The target is the nucleoside-triphosphatase THEP1 from Thermococcaceae.

Target sequence: MALRIFVTGPAGVGKTTLVERVAREVDRWGYIVGGVITREVRRGGRRIGFKITALDTGEEGTLASLRGTSHLPGVPFGKYVVHVDEIERVAVPAIRRAIVEADLIVIDEIGPMEYTSNEFIRAVGEVLKSEKPLLAVVHRKFIDRFRPLGEVHTLSFENRNAEFGIILDRVMKELKGIRG

Starting minibinder: QKKASSSIKEMRRELVALLQMFVDDEITDPQFRKKLEELYEKYKGDPENRDELRDFIFFLFPSPAAEAE

Backbone model:
Amino acid sequence: MALRIFVTGPAGVGKTTLVERVAREVDRWGYIVGGVITREVRRGGRRIGFKITALDTGEEGTLASLRGTSHLPGVPFGKYVVHVDEIERVAVPAIRRAIVEADLIVIDEIGPMEYTSNEFIRAVGEVLKSEKPLLAVVHRKFIDRFRPLGEVHTLSFENRNAEFGIILDRVMKELKGIRG
Amino acid sequence: QKKASSSIKEMRRELVALLQMFVDDEITDPQFRKKLEELYEKYKGDPENRDELRDFIFFLFPSPAAEAE
């Protein structure tokens, strides 16, 4: 079974920061990191949406915008509009390239906004059928479906630095083939 | 009435509304699953809608029958 690490925890606890740090260290050691990262977009301290970034190319897309602030088409999701075409333009191809090209696949986040795209759902399934190591952030409402598929790490403000060390060590051992 | 408007766009809007309710804890996990199954029954007459909903349900609620296929 290929390495599967699923990170979950409350909003704002540092899940994206953790997976970004792991990706940066893996890259610094000369391994190829692929996949997608999601970040908040803010204006004047107010969260106005979310952007997705392909880790291999740096290409960005708008995952979601506040209603009435973007001309991009999408589906309503609470106070946001989720831009399904952007998920399929940026995130889905980045994940599919990573299956072929990467040593480590990072997916931030496997969550309800991303799941408005069936192609995203299919791409996650393709990763899970592959032999590639996966580090994913999984939304709290989805985590129980992923728990039997790998290691679950629940972050808190108290444990997040320790969890970074544990996760990085697990990933690097997998990529280097290090035996204890 | 739902059959007359079984476009993929309409189905996706209904699905997203269910996701929103689930994420906001307005419905429980069993209630969410039941509503997804009702949505599937509503739209299954159109192969595109049926297949998309089946994929979604399977990835959230895998079952022995779905796994065998």

Nothing here is assayed; all structures and effects on binding are model predictions.

The first variant puts glutamine in place of the binder's Phe22 and aspartate in place of Leu60. In silico, affinity declines relative to the parent sequence. Phe22, in helix 1, lies against target Lys141, and Leu60, in helix 3, against target Phe142. The variant has no reliable pose, perhaps because polar groups replace both hydrophobic surfaces.

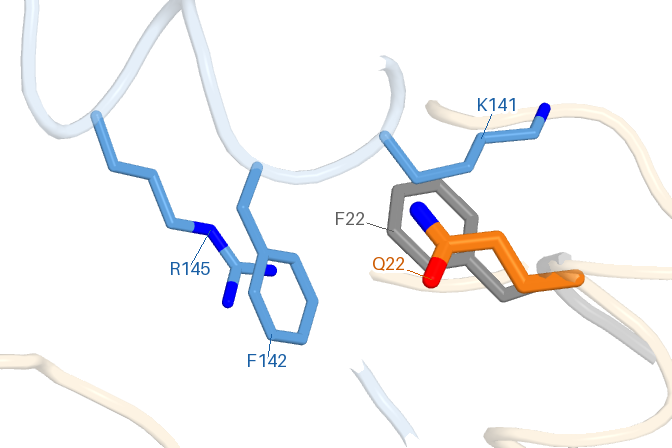
Glutamine (orange) in place of Phe22 (gray), with target Lys141, Phe142 and Arg145 (blue). Each close-up shows one of several predicted models, with close polar atoms joined by dashes; the text counts only contacts that most of the models share.

With leucine in place of Phe56 and tyrosine in place of Phe59, the binder likely ranks below the parent sequence. Both original helix 3 rings touch target Ile121, and Phe56 also meets target Tyr115. The new placement is uncertain; a smaller side chain or an added hydroxyl could disturb this hydrophobic patch.

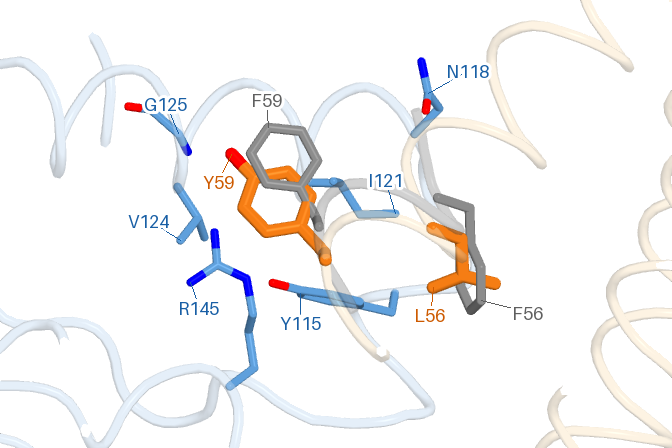
Leucine at 56 and tyrosine at 59, with target Tyr115, Asn118 and Ile121.

Valine in place of Asp25, alanine in place of Glu52: the predicted call is worse. Asp25, in a binder loop, forms salt bridges with target Arg140 and Lys141, while Glu52, in helix 3, rests on target Asn118. No dependable complex emerges, and the lost charge pairing is a plausible cause.

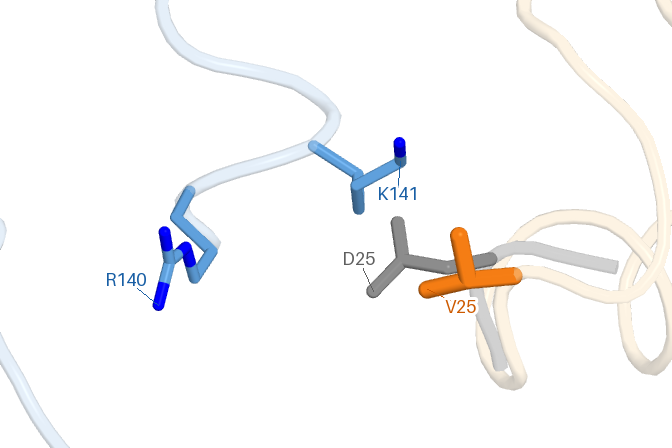
Valine in place of Asp25, with target Arg140 and Lys141.

Valine in place of Phe22 and threonine in place of Phe61 are predicted to leave the binder less able to bind. The original rings lie along target Lys141 and Arg145, respectively. Short, branched side chains probably cover those long residues poorly, though the model cannot place this variant with confidence.

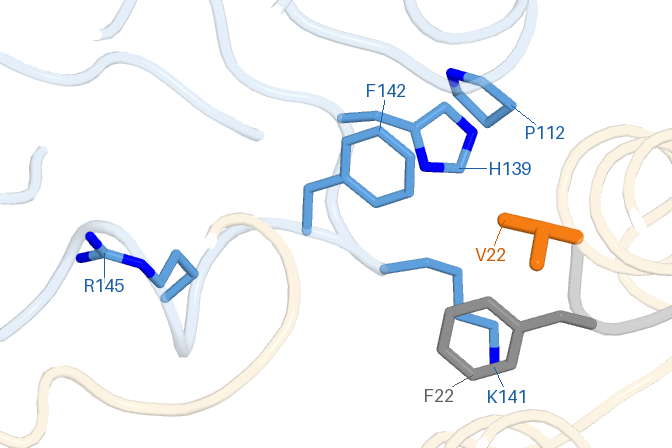
Valine in place of Phe22, with target Lys141, Phe142 and Arg145.

With tyrosine in place of Leu19 and glutamate in place of Leu60, the variant is computed to be a far worse binder. Both leucines touch target Phe142, and Leu19, in helix 1, also meets target Pro112. No trustworthy pose remains. Crowding at 19 or a buried charge at 60 could be responsible.

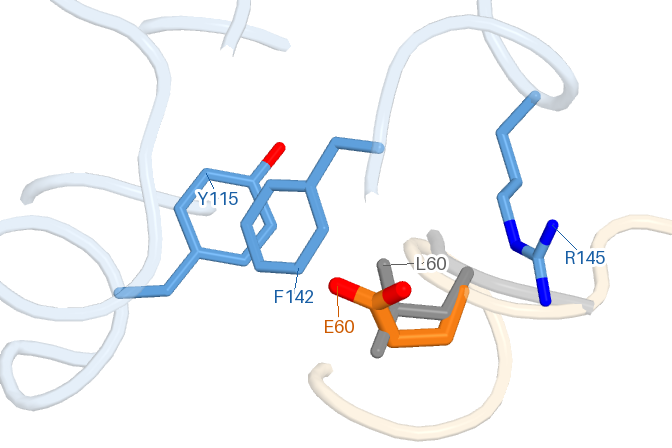
Glutamate in place of Leu60, overlaid on the parent's pose, with target Tyr115, Phe142 and Arg145.

Glutamine in place of Phe22, now with tryptophan in place of Leu60, is expected to cost affinity. The pose is again unresolved. A large hydrophobic residue beside target Phe142 does not rescue the glutamine variant, and may itself be too bulky.

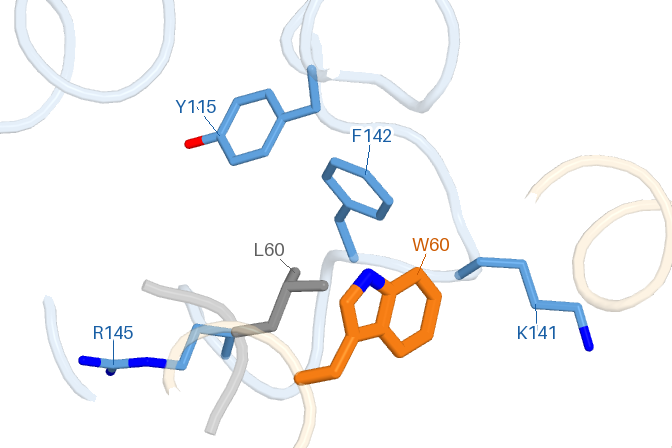
Tryptophan in place of Leu60, with target Tyr115, Phe142 and Arg145.

The next variant has leucine in place of Val23 and tyrosine in place of Phe59. In silico, its affinity falls below the parent's. Val23, in helix 1, sits on target Pro112, with its backbone hydrogen-bonded to target Arg140. Leucine may overfill that spot, or the tyrosine hydroxyl may suit target Ile121 poorly; no firm pose distinguishes the two.

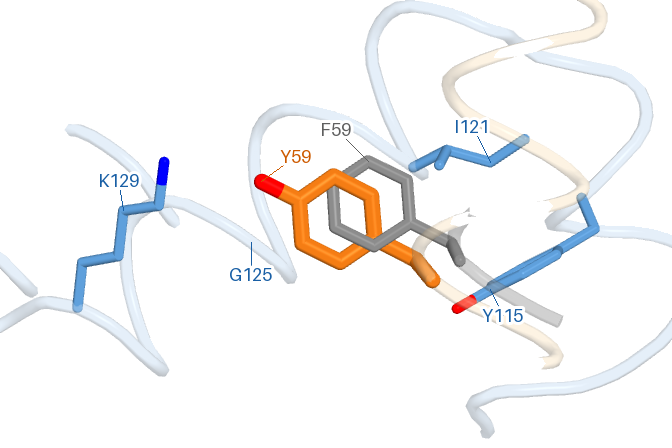
Tyrosine in place of Phe59, with target Tyr115, Ile121 and Gly125.

With tyrosine in place of Val16 and glutamine in place of Asp25, the binder likely ranks below the parent sequence. Val16, in helix 1, nestles among target Val75, Phe77 and Thr116, where a ring may not fit. Glutamine lacks the charge that pairs with target Arg140 and Lys141. The new contacts cannot be reliably modelled.

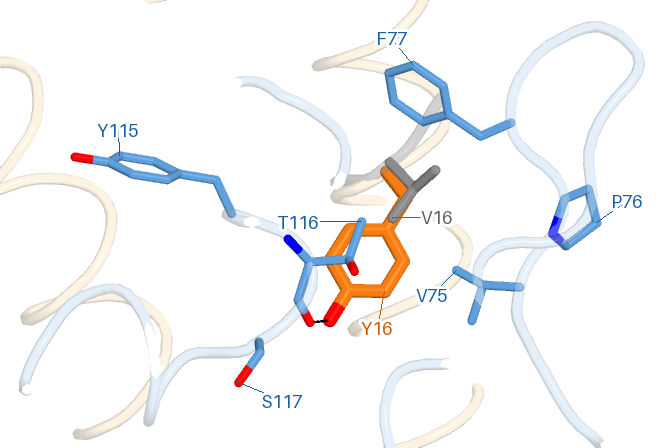
Tyrosine in place of Val16, with target Val75, Phe77 and Thr116.

Asparagine in place of Gln20, glutamate in place of Phe22: the predicted call is far worse. Gln20, in helix 1, lies on target Phe77 and hydrogen-bonds to the target's Gly78 backbone, which asparagine may be too short to reach. Glutamate could in principle pair with target Lys141, yet no convincing complex forms.

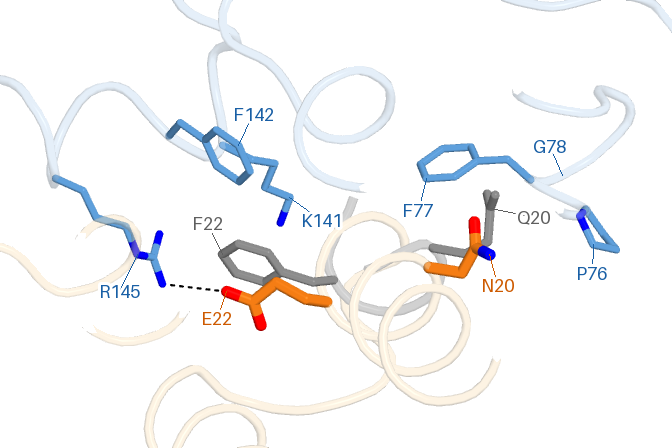
Asparagine at 20 and glutamate at 22, with target Phe77, Gly78 and Lys141.

Isoleucine in place of Val16 and lysine in place of Glu52 are predicted to leave the binder about as able to bind. Isoleucine keeps the contacts with target Val75, Phe77 and Thr116. Lysine keeps the packing and backbone hydrogen bond to target Asn118, suggesting that 52 needs no negative charge. The parent sequence stays.

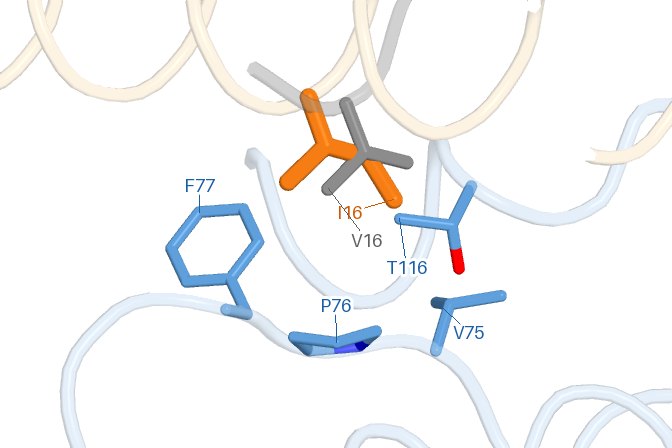
Isoleucine in place of Val16, with target Val75, Phe77 and Thr116.

With alanine in place of Val23 and glycine in place of Asp25, the variant is computed to be a worse binder. Its position on the target is uncertain. Alanine offers target Pro112 less surface, and glycine has no side chain to pair with target Arg140 and Lys141.

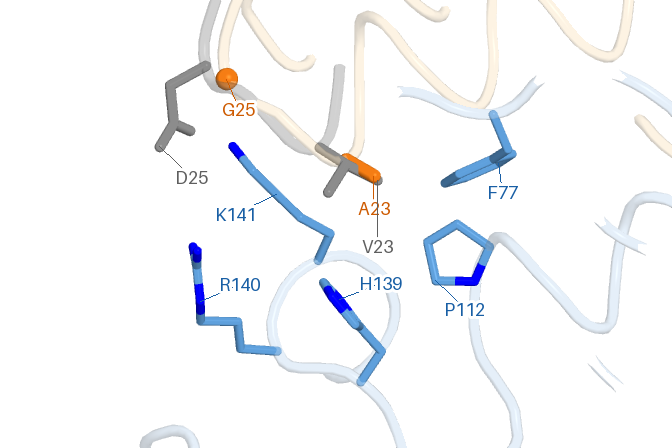
Alanine at 23 and glycine at 25, with target Pro112, Arg140 and Lys141.

A variant with isoleucine in place of Leu19 and valine in place of Phe22 is expected to lose affinity. Both new residues branch near the backbone, which helices tend to disfavor, and may fit poorly against target Pro112, Phe142 and Lys141. There is no reliable pose to confirm this.

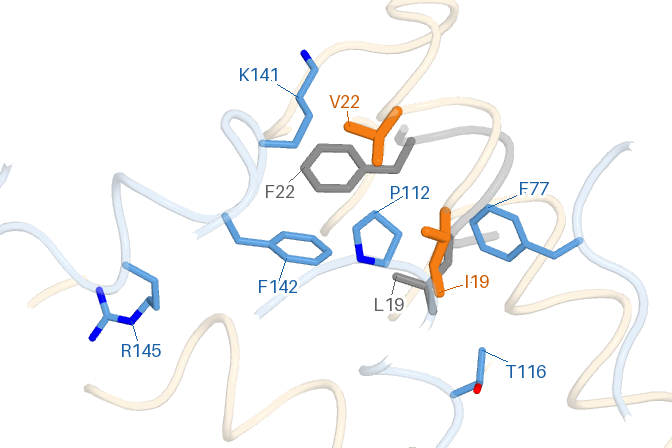
Isoleucine at 19 and valine at 22, with target Pro112, Lys141 and Phe142.

Next come lysine in place of Gln20 and valine in place of Leu60. In silico, affinity improves, and this becomes the parent sequence. Lysine still lies on target Phe77 but lacks the hydrogen bond to Gly78. Valine touches target Tyr115 instead of Phe142, and the backbone bond to Arg145 goes. A compact hydrophobic residue may seat better here, but the contacts do not clearly explain the gain.

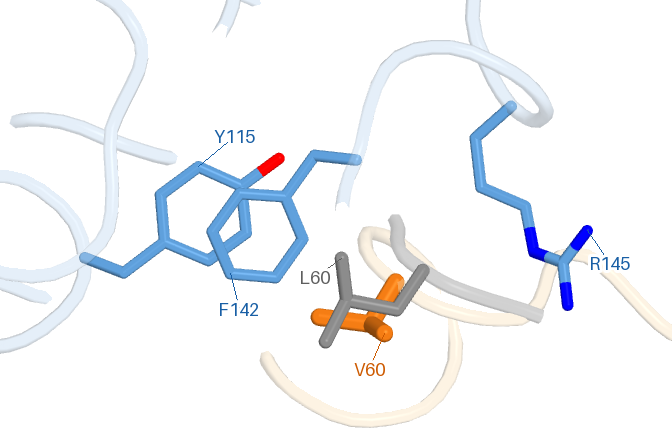
Valine in place of Leu60, with target Tyr115, Phe142 and Arg145.

With tryptophan in place of Phe22 and leucine in place of Asp25, the binder likely ranks far below the parent sequence. Phe22 now lies against target Lys141 and Phe142, where a double ring may be too large, and leucine cannot form the salt bridges of Asp25. The model finds no credible arrangement.

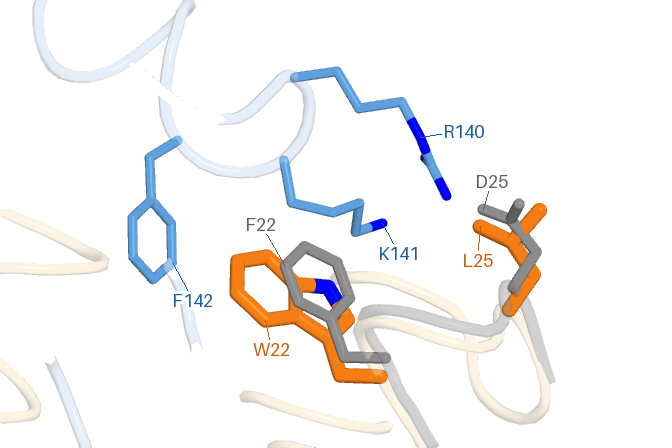
Tryptophan at 22 and leucine at 25, with target Arg140, Lys141 and Phe142.

Tyrosine in place of Phe22, methionine in place of Phe59: the predicted call is far better, and both are carried forward. Tyrosine loses contact with target Phe142 but stays on Lys141 and adds hydrogen bonding to it. Flexible methionine keeps the packing against target Tyr115, Ile121, Val124 and Phe146, and adds a backbone hydrogen bond to Tyr115. Binder Val23, Asp55 and Phe58 also gain hydrogen bonds to target Arg140, Asn118 and Arg145, respectively. This suggests a closer fit overall, for which neither mutation can be credited alone.

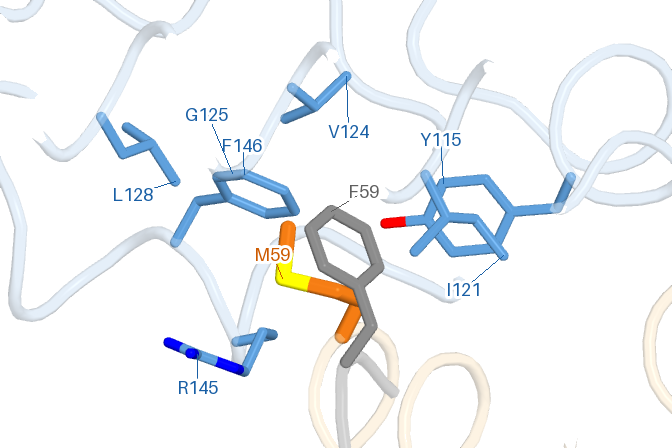
Methionine in place of Phe59, with target Tyr115, Ile121, Val124 and Phe146.

Phenylalanine in place of Leu19 and glutamine in place of Met59 are predicted to leave the binder far less able to bind. No secure pose is found. A ring may crowd the leucine's spot among target Phe77, Pro112 and Phe142, while glutamine, though close to methionine in size, brings an amide to a hydrophobic pocket.

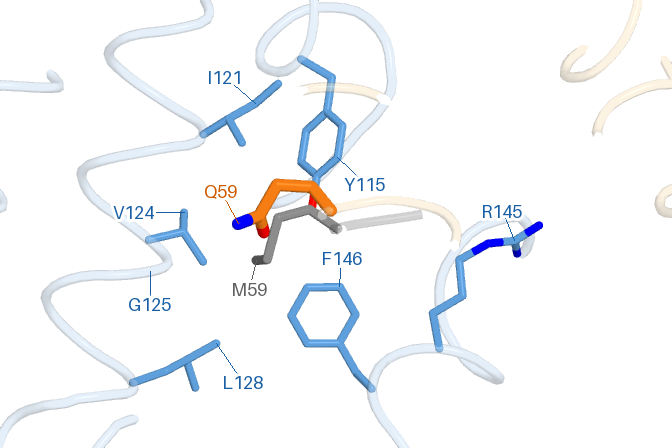
Glutamine in place of Met59, with target Tyr115, Ile121, Val124 and Phe146.

With phenylalanine in place of Glu52 and asparagine in place of Asp55, the variant is computed to be a better binder and becomes the parent sequence. Glutamate touches only target Asn118, whereas the ring also covers Thr116, Ser117 and Ile121. Asparagine keeps the hydrogen bond to Asn118 but gives up the salt bridge to target Arg122. Binder Arg12 gains contacts with target Val75, Val84 and Thr116, while binder Tyr22 and Phe61 lose backbone hydrogen bonds. The broader packing may outweigh these losses.

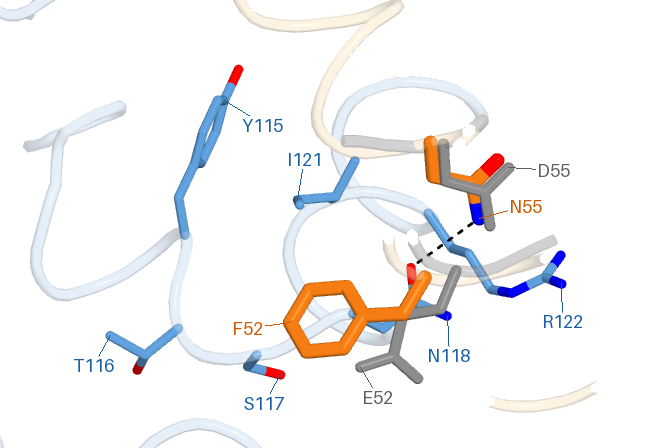
Phenylalanine at 52 and asparagine at 55, with target Thr116, Asn118, Ile121 and Arg122.

Asparagine in place of Leu19 and methionine in place of Lys20 are expected to lower affinity. Asparagine loses target Phe77 and only grazes Pro112 and Phe142; methionine keeps Phe77 but loses Gly78. Binder Val16 leaves target Thr116, and binder Asp29 nears the like-charged target Asp144. The thinner hydrophobic contact probably matters more than a backbone bond regained between binder Phe61 and target Arg145.

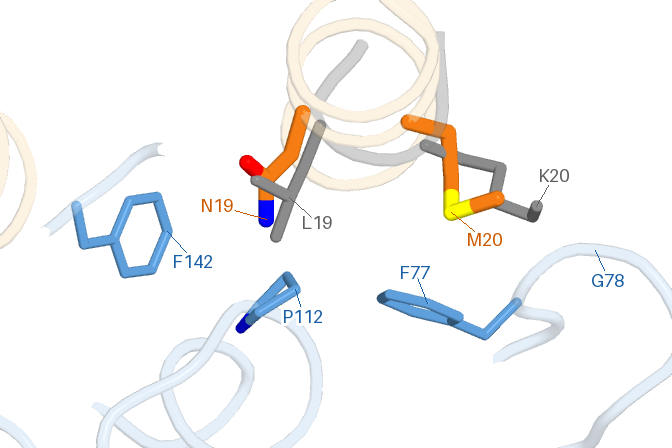
Asparagine at 19 and methionine at 20, with target Phe77, Gly78, Pro112 and Phe142.

The best design carries Lys20, Tyr22, Phe52, Asn55, Met59 and Val60. It is predicted to bind far better than the starting design, with a confidently modelled interface.

Final sequence: QKKASSSIKEMRRELVALLKMYVDDEITDPQFRKKLEELYEKYKGDPENRDFLRNFIFMVFPSPAAEAE

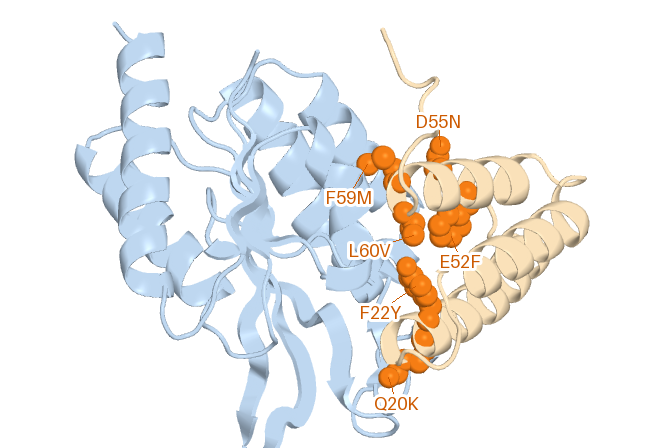
The final complex, with the target pale blue, the binder pale orange and the mutated side chains as orange spheres.

Against this target, the predictions favor a hydrophobic face built from binder helices 1 and 3. On helix 1, they favor valine or isoleucine at 16 for target Val75 and Phe77, leucine at 19 and valine at 23 around target Pro112, lysine at 20 over target Phe77, and a single aromatic ring at 22, preferably tyrosine, along target Lys141. On helix 3, they favor phenylalanines at 52 and 56, methionine at 59 and valine at 60 across the target's Tyr115 and Ile121 patch. Polar contacts complete the interface: binder Asp25 pairs with target Arg140 and Lys141, Asp51 with target Arg122, and Asn55 with target Asn118.

The predictions disfavor removing the charge at 25, rings at 16 or 19, tryptophan at 22 or 60, and polar or acidic residues at 19, 59 or 60. Because the mutations come in pairs, each single-position preference remains an inference.